The surface this nanobody covers on the bacterial protein RS21-C6 is mostly helical and rich in acidic side chains, with leucines, a methionine and a tyrosine among them and a tryptophan on an adjoining loop.

Target sequence: MAHLKDKPTLTDLQQYMDAVCKERGWNTNNPLETFLLFSEEIGELAKAIRNHRGLYQEAAKANQKSVSIRQNLEEEFADVLGYILDLANQLDINLEQAFRDKEAVNEKREWS

Starting nanobody: DVQLVESGGGLVQPGGSLRLSCAASGRTSDVKIMGWFRQAPGKEREFIGAIRLLIGRPYYAVSEKGRFTISRDNSKNTLYLQMNSLRPEDTAVYYCAAKKKHFSPFTAETVDYWGQGTLVTVSS

Computed backbone of the complex, before any changes:
Amino acid sequence: MAHLKDKPTLTDLQQYMDAVCKERGWNTNNPLETFLLFSEEIGELAKAIRNHRGLYQEAAKANQKSVSIRQNLEEEFADVLGYILDLANQLDINLEQAFRDKEAVNEKREWS
Amino acid sequence: DVQLVESGGGLVQPGGSLRLSCAASGRTSDVKIMGWFRQAPGKEREFIGAIRLLIGRPYYAVSEKGRFTISRDNSKNTLYLQMNSLRPEDTAVYYCAAKKKHFSPFTAETVDYWGQGTLVTVSS
């Protein structure tokens, strides 16, 4: 059974997600379907962000409501991240290395 | 709110087949996944399989493959479980379940809506 380390690296998160998907029978190596599900989850995150913005208008009245809204916002960020990890795994992308390589290219821009 | 109503359970002889139905009504637009569980006497509820409604292709528990087929009537909010080559070990209460979120395990703890269950008895 897969376990998440206390202070996981991005690679650890990818490995954990790959193991979890296999254990649960979710993933059948279908990145187009996974991307469609990811796109729907981005919509859920957008709704969570909008709800969060509404809290600042009624903070004094919505103390318990604000805790539930905050928790849902955190969950949607976690879900979206999970889909990115899953897509990267299905497409054999190492996210840490890809990010490092892109930032190395960005840093080499010449000043003019 | 979502209501789930199962039907089609009953007594069947070993080797037989049975098709269960689950009709969903209410605020079904909030539902992302529908699936089937079963609970044999003295055991915990066991995940069988599910369909992500946006995709429409079923997936199954790693341990349960080949004899059961999940399908959906797109026009009627109805989920089906076709069970073939039934064995006495398949005797259980079968539950329809629905979940509002995609990205968590489909377990008894993550289910948002349960049906009442329908009893399937496989007996010689």

Every structure and binding outcome here is computed, and none comes from an experiment. Residues are numbered sequentially along each chain, not by an antibody scheme. All three binding loops, CDR1, CDR2 and CDR3, reach the target. Each step alters the running best, which is initially the starting nanobody.

## Step 1: Position 102

In CDR3, H102 rests against target L37 and hydrogen-bonds to target E40. What does H to E at position 102 do?

Result: Predicted affinity falls sharply, and no reliable binding pose emerges. The new negative charge is probably repelled by target E40 and E41.

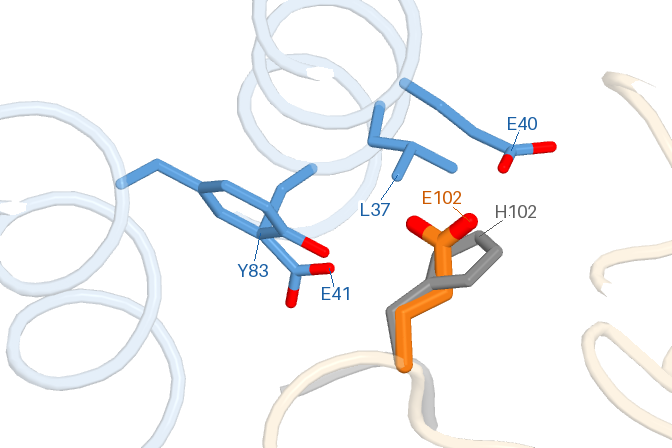
H to E at position 102, overlaid on the earlier pose, with the old side chain gray, the new one orange and target L37, E40, E41 and Y83 blue. Throughout, dashed lines are the polar contacts of just the one model drawn; the description keeps to bonds found in a majority of the models.

## Step 2: Position 54

L54 in CDR2 lies against target L36, L37 and E40. How does L to F at position 54 fare?

Result: The variant is a much poorer predicted binder, with an uncertain placement. The ring may be too bulky for this patch.

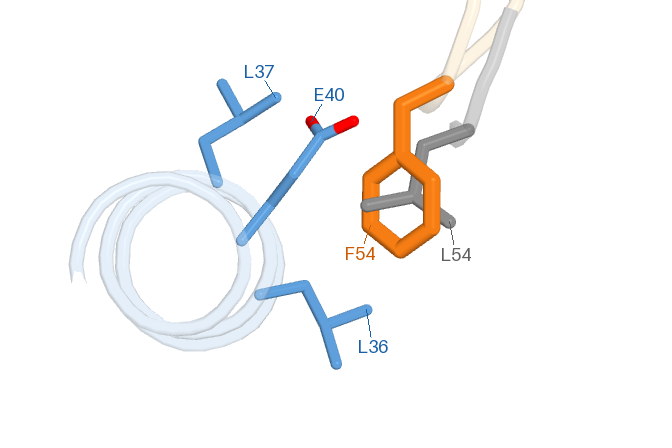
L to F at position 54, beside target L36, L37 and E40.

## Step 3: Positions 102, 103 and 104

In CDR3, H102 meets target L37 and E40, F103 nestles among target M17, W26, D79, G82 and Y83, and S104 grazes target R24 and W26. What follows from H to R at position 102, F to W at position 103 and S to E at position 104?

Result: The combination is predicted to impair binding. The pose is unsettled, and although three larger side chains could crowd the site, none can be singled out.

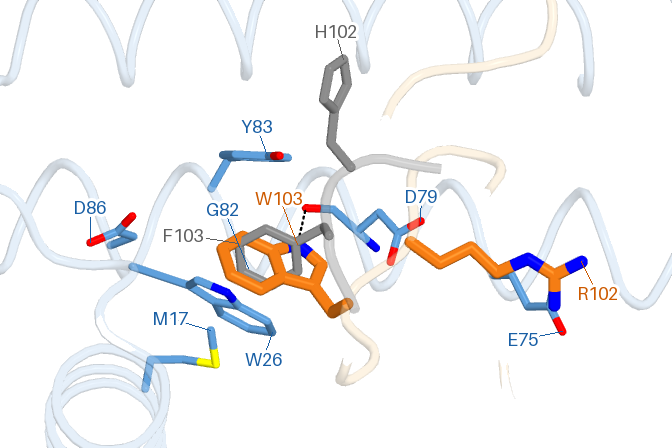
H to R at position 102 and F to W at position 103, near target M17, W26, D79 and Y83.

## Step 4: Positions 32, 55 and 103

K32 in CDR1 touches target E40 and forms a salt bridge with E44. I55 in CDR2 covers target E33, L36 and L37, while F103 fills the site around target W26 and Y83. What about K to V at position 32, I to L at position 55 and F to L at position 103?

Result: This design comes out far behind in the prediction. Its contacts are uncertain, but losing the positive charge or the aromatic ring could contribute.

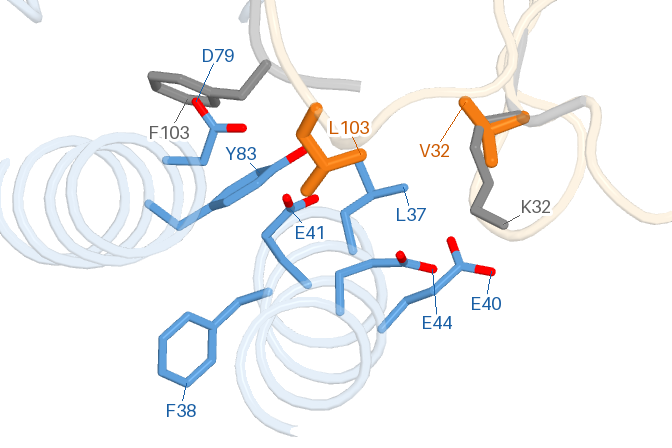
K to V at position 32 and F to L at position 103, overlaid on the earlier pose near target E40, E44, D79 and Y83.

## Step 5: Position 103

The ring of F103 contacts target M17, W26, D79, G82 and Y83. What happens with F to I at position 103 alone?

Result: Predicted affinity falls, and the nanobody finds no clear position. A shorter, branched side chain probably cannot span this site as a flat ring does.

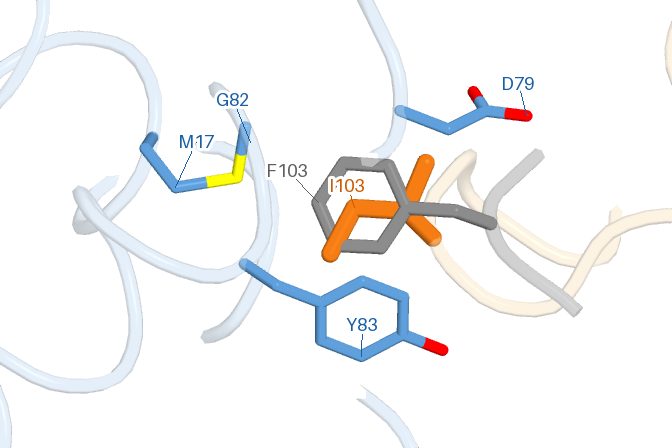
F to I at position 103, with target M17, D79, G82 and Y83.

## Step 6: Positions 52, 57 and 102

In CDR2, R52 leans on target L37 and R57 forms a salt bridge with target E33. H102 meets target L37 and E40. How do R to K at position 52, R to W at position 57 and H to F at position 102 work together?

Result: They are expected to reduce affinity greatly. With no dependable pose, the bulky new rings are only suspects.

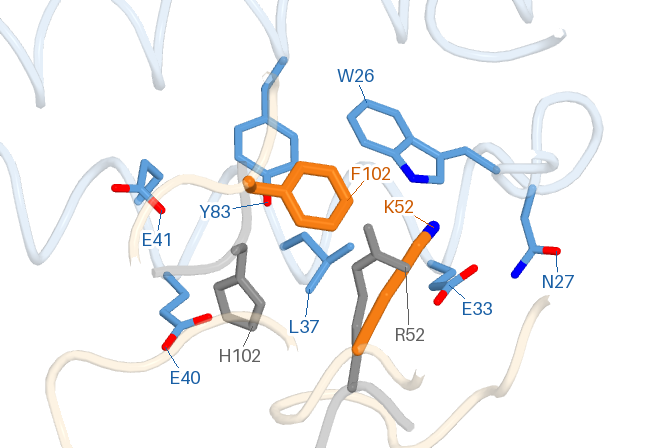
R to K at position 52 and H to F at position 102, near target W26, L37, E40 and Y83.

## Step 7: Positions 54, 103 and 104

L54 covers target L36, L37 and E40, F103 sits by target W26 and Y83, and S104 brushes target R24 and W26. What comes of L to K at position 54, F to Y at position 103 and S to M at position 104?

Result: This is a poorer predicted binder, without a well-defined interface. A charge against leucines or a buried hydroxyl might be costly, though the effects cannot be separated.

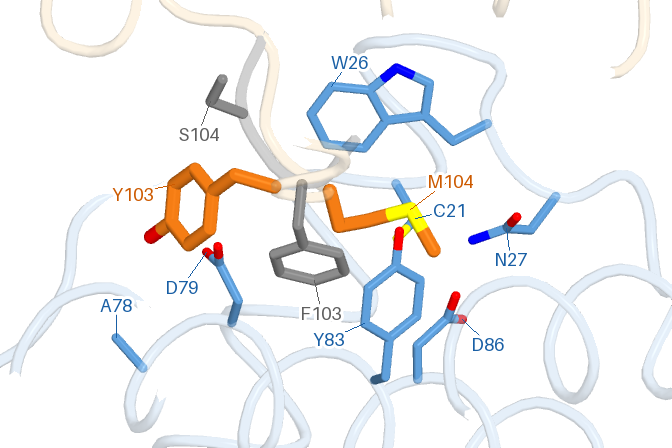
F to Y at position 103 and S to M at position 104, near target C21, W26, D79 and Y83.

## Step 8: Positions 32, 101 and 103

K32 pairs with target E44, and F103 lies by target M17 and Y83. K101 in CDR3 hydrogen-bonds to target N72 and forms a salt bridge with E76. What is the effect of K to R at position 32, K to H at position 101 and F to Y at position 103?

Result: Predicted affinity falls steeply, leaving the pose in doubt. A mostly neutral histidine may give up the pairing with target E76, but the other substitutions could matter as much.

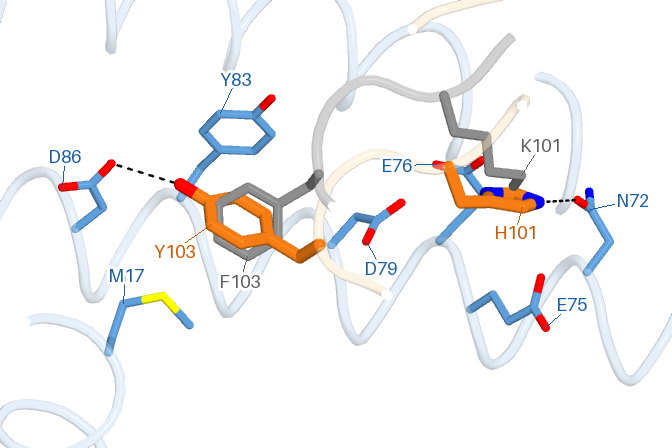
K to H at position 101 and F to Y at position 103, near target N72, E76, D79 and Y83.

## Step 9: Position 57

R57 pairs its charge with target E33. What does R to S at position 57 change?

Result: Predicted affinity holds about level, and the substitution is not kept. Serine hydrogen-bonds to target E33, while binder R52 gains contact with target W26 and binder H102 with target Y83. These may offset the lost salt bridge.

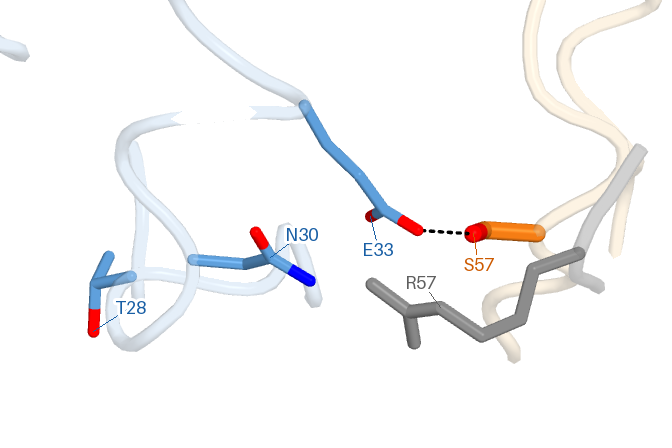
R to S at position 57, with target T28, N30 and E33.

## Step 10: Position 54

L54 sits on target L36, L37 and E40. How does the design respond to L to N at position 54?

Result: It comes out behind in the prediction, with no trustworthy pose. Asparagine is close to leucine in size, so its polarity is the likely mismatch with the target's leucines.

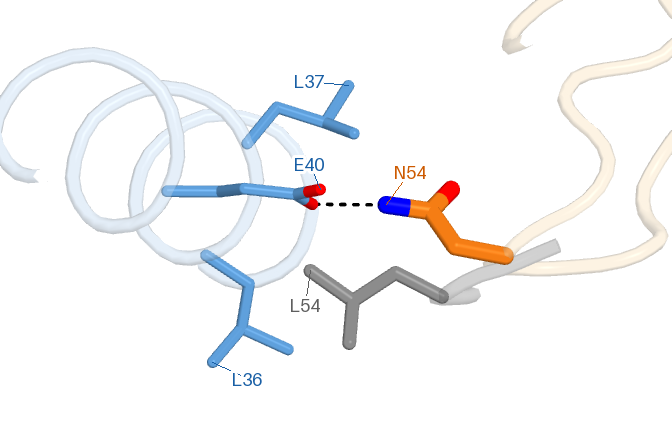
L to N at position 54, with target L36, L37 and E40.

## Step 11: Position 32

K32 lies along target E40 and E44, forming a salt bridge with the latter. What does K to N at position 32 bring?

Result: The substitution is predicted to impair binding severely. New contacts cannot be assigned, but a short, neutral amide presumably cannot replace lysine's reach and charge.

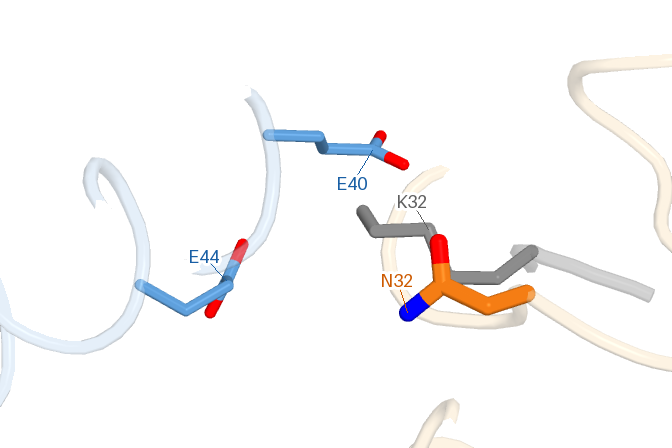
K to N at position 32, with target E40 and E44.

## Step 12: Position 102

H102 touches target L37 and hydrogen-bonds to target E40. How does H to S at position 102 fare?

Result: Predicted affinity rises, and this becomes the running best. S102 hydrogen-bonds to target E41 and Y83, and binder R52 gains contact with target W26. A small hydroxyl side chain seems to fit these polar partners better than histidine does.

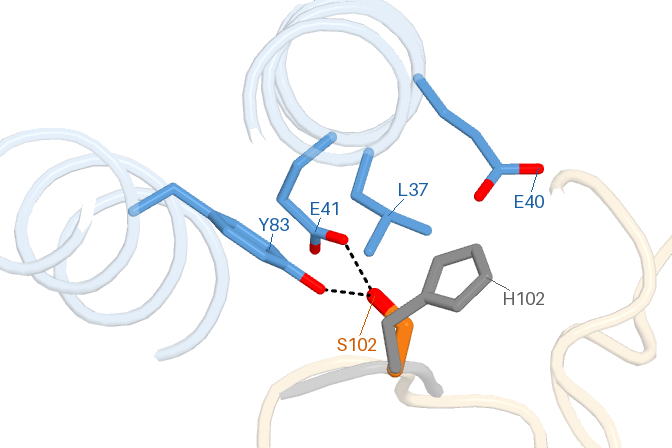
H to S at position 102, with target L37, E40, E41 and Y83.

## Step 13: Position 55

I55 rests on target E33, L36 and L37. What happens with I to V at position 55?

Result: Predicted binding is essentially unchanged, so isoleucine stays. Valine keeps target E33 and L37 but loses L36, suggesting that the extra carbon adds little.

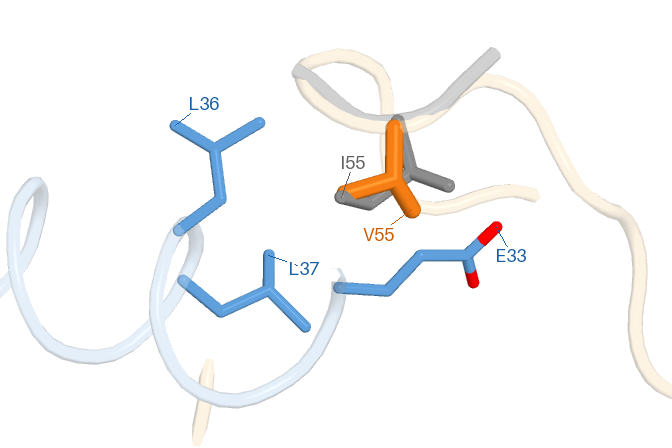
I to V at position 55, with target E33, L36 and L37.

## Step 14: Position 57

With S102 in the binder, R57 touches target N27 as well as pairing with E33. What does R to S at position 57 do in this setting?

Result: The designs come out about even in the prediction, and arginine remains. Serine again hydrogen-bonds to target E33, which apparently does not need a charged partner.

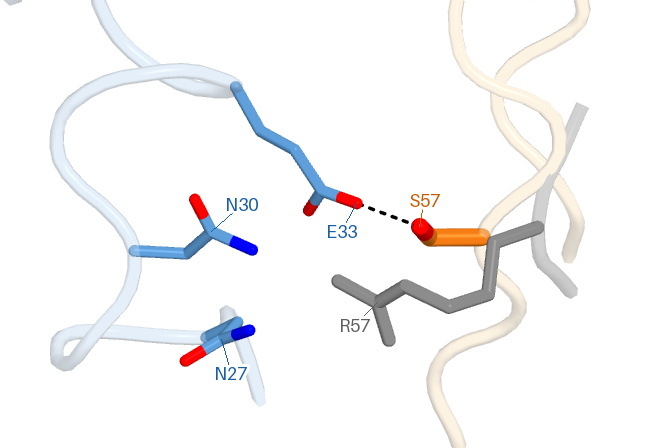
R to S at position 57, with target N27, N30 and E33.

## Step 15: Position 57

R57 still contacts target N27 and E33. What about R to F at position 57?

Result: The variant is a far poorer predicted binder and cannot be placed reliably. Phenylalanine offers target E33 neither a charge nor a hydrogen bond, which may explain the loss.

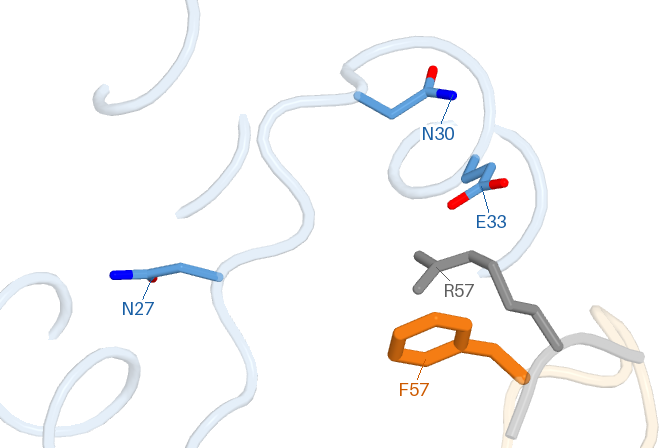
R to F at position 57, with target N27, N30 and E33.

## Step 16: Position 57

Starting from the same arginine contacts with target N27 and E33, how does R to Y at position 57 compare?

Result: It is expected to reduce affinity. Tyrosine lies against target E33 without the salt bridge or the N27 contact. It also lacks serine's hydrogen bond, perhaps because the ring holds its hydroxyl out of position.

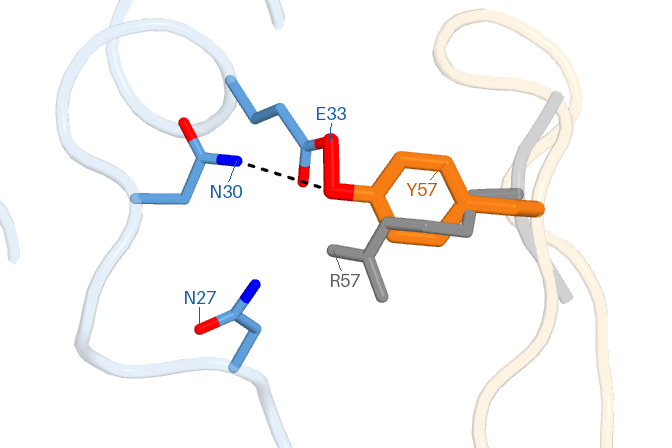
R to Y at position 57, with target N27, N30 and E33.

## Step 17: Positions 52, 55 and 57

R52 contacts target W26 and L37, I55 covers target E33, L36 and L37, and R57 meets target N27 and E33. What follows from R to F at position 52, I to V at position 55 and R to S at position 57?

Result: The trio is predicted to improve binding and joins S102 in the running best. F52 and V55 keep their predecessors' partners, S57 hydrogen-bonds to target E33, and binder Y59 gains contact with target G25.

Phenylalanine plausibly suits the nonpolar faces of target W26 and L37, and the other two substitutions are each neutral alone. Still, F52 is never tested by itself, so the gain belongs to the combination.

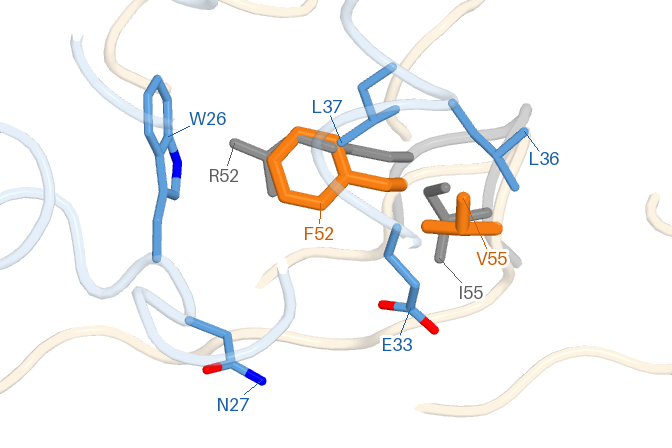
R to F at position 52 and I to V at position 55, near target W26, E33, L36 and L37.

## Step 18: Position 102

S102 hydrogen-bonds to target E41 and Y83. What is the effect of S to I at position 102?

Result: Predicted affinity falls a long way, and serine stays. Isoleucine touches target W26 but makes neither hydrogen bond, probably leaving the target's polar groups poorly satisfied.

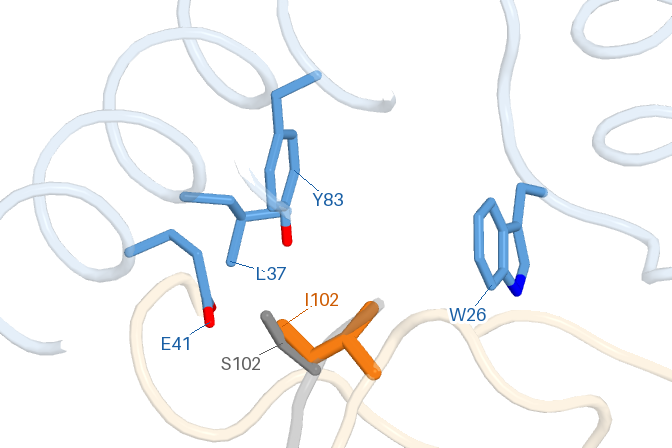
S to I at position 102, with target W26, L37, E41 and Y83.

## Step 19: Position 33

The binder's I33, in CDR1, has no consistent contact with the target. What does I to Q at position 33 do?

Result: The variant comes out ahead in the prediction and becomes the running best. Glutamine only skims target W26, so the contacts do not explain the gain.

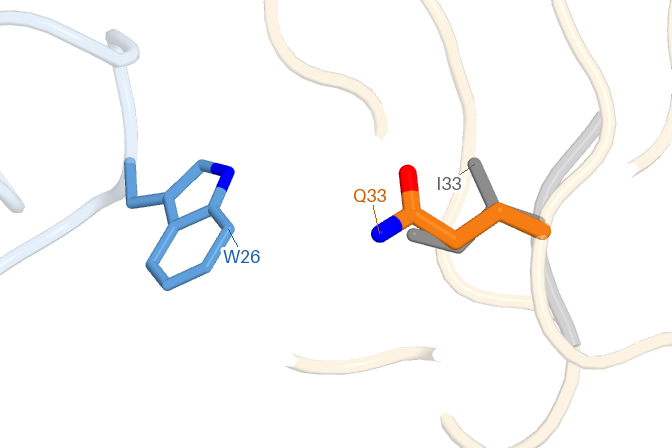
I to Q at binder position 33, with target W26.

## The resulting design

The best design overall is: DVQLVESGGGLVQPGGSLRLSCAASGRTSDVKQMGWFRQAPGKEREFIGAIFLLVGSPYYAVSEKGRFTISRDNSKNTLYLQMNSLRPEDTAVYYCAAKKKSFSPFTAETVDYWGQGTLVTVSS

It differs from the start by Q33, F52, V55, S57 and S102, and is a far better predicted binder with a confidently modelled interface.

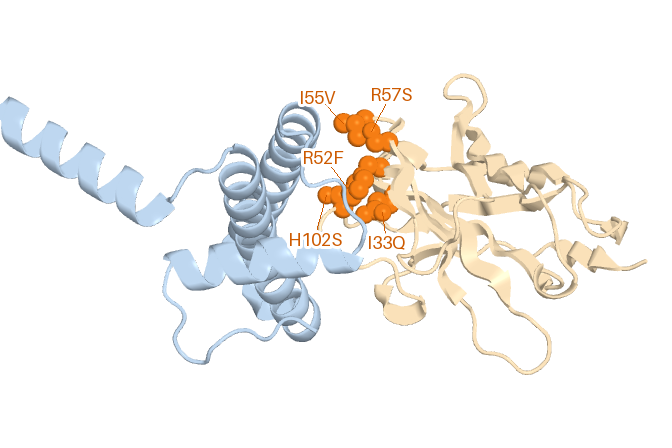
The whole final complex, with the target pale blue, the binder pale orange and side chains that differ from the start as orange spheres.

## What this target wants

The predictions favor positive charges facing the acidic helices: binder K32 at target E44 and binder K101 at target E76, though only K32 is tested alone. In CDR3 they favor a small hydrogen-bonding serine at position 102 for target E41 and Y83, next to a phenylalanine at 103 in the site lined by target M17, W26 and Y83. Binder P105, never varied, rests on target R24.

In CDR2 they favor nonpolar cover for target W26, L36 and L37, with leucine at position 54, isoleucine or valine at 55, and phenylalanine at 52 when accompanied by V55 and S57. Binder Y59 extends that cover over target G25 and W26. Position 57 does best with a polar partner for target E33, either arginine or serine. Glutamine is preferred to isoleucine at binder position 33, for reasons that remain unclear.

The choices to avoid, according to the predictions, are asparagine in place of K32, a bulky ring or polar amide at 54, aromatic rings at 57, an acidic or branched nonpolar side chain at 102, and isoleucine in place of the ring at 103.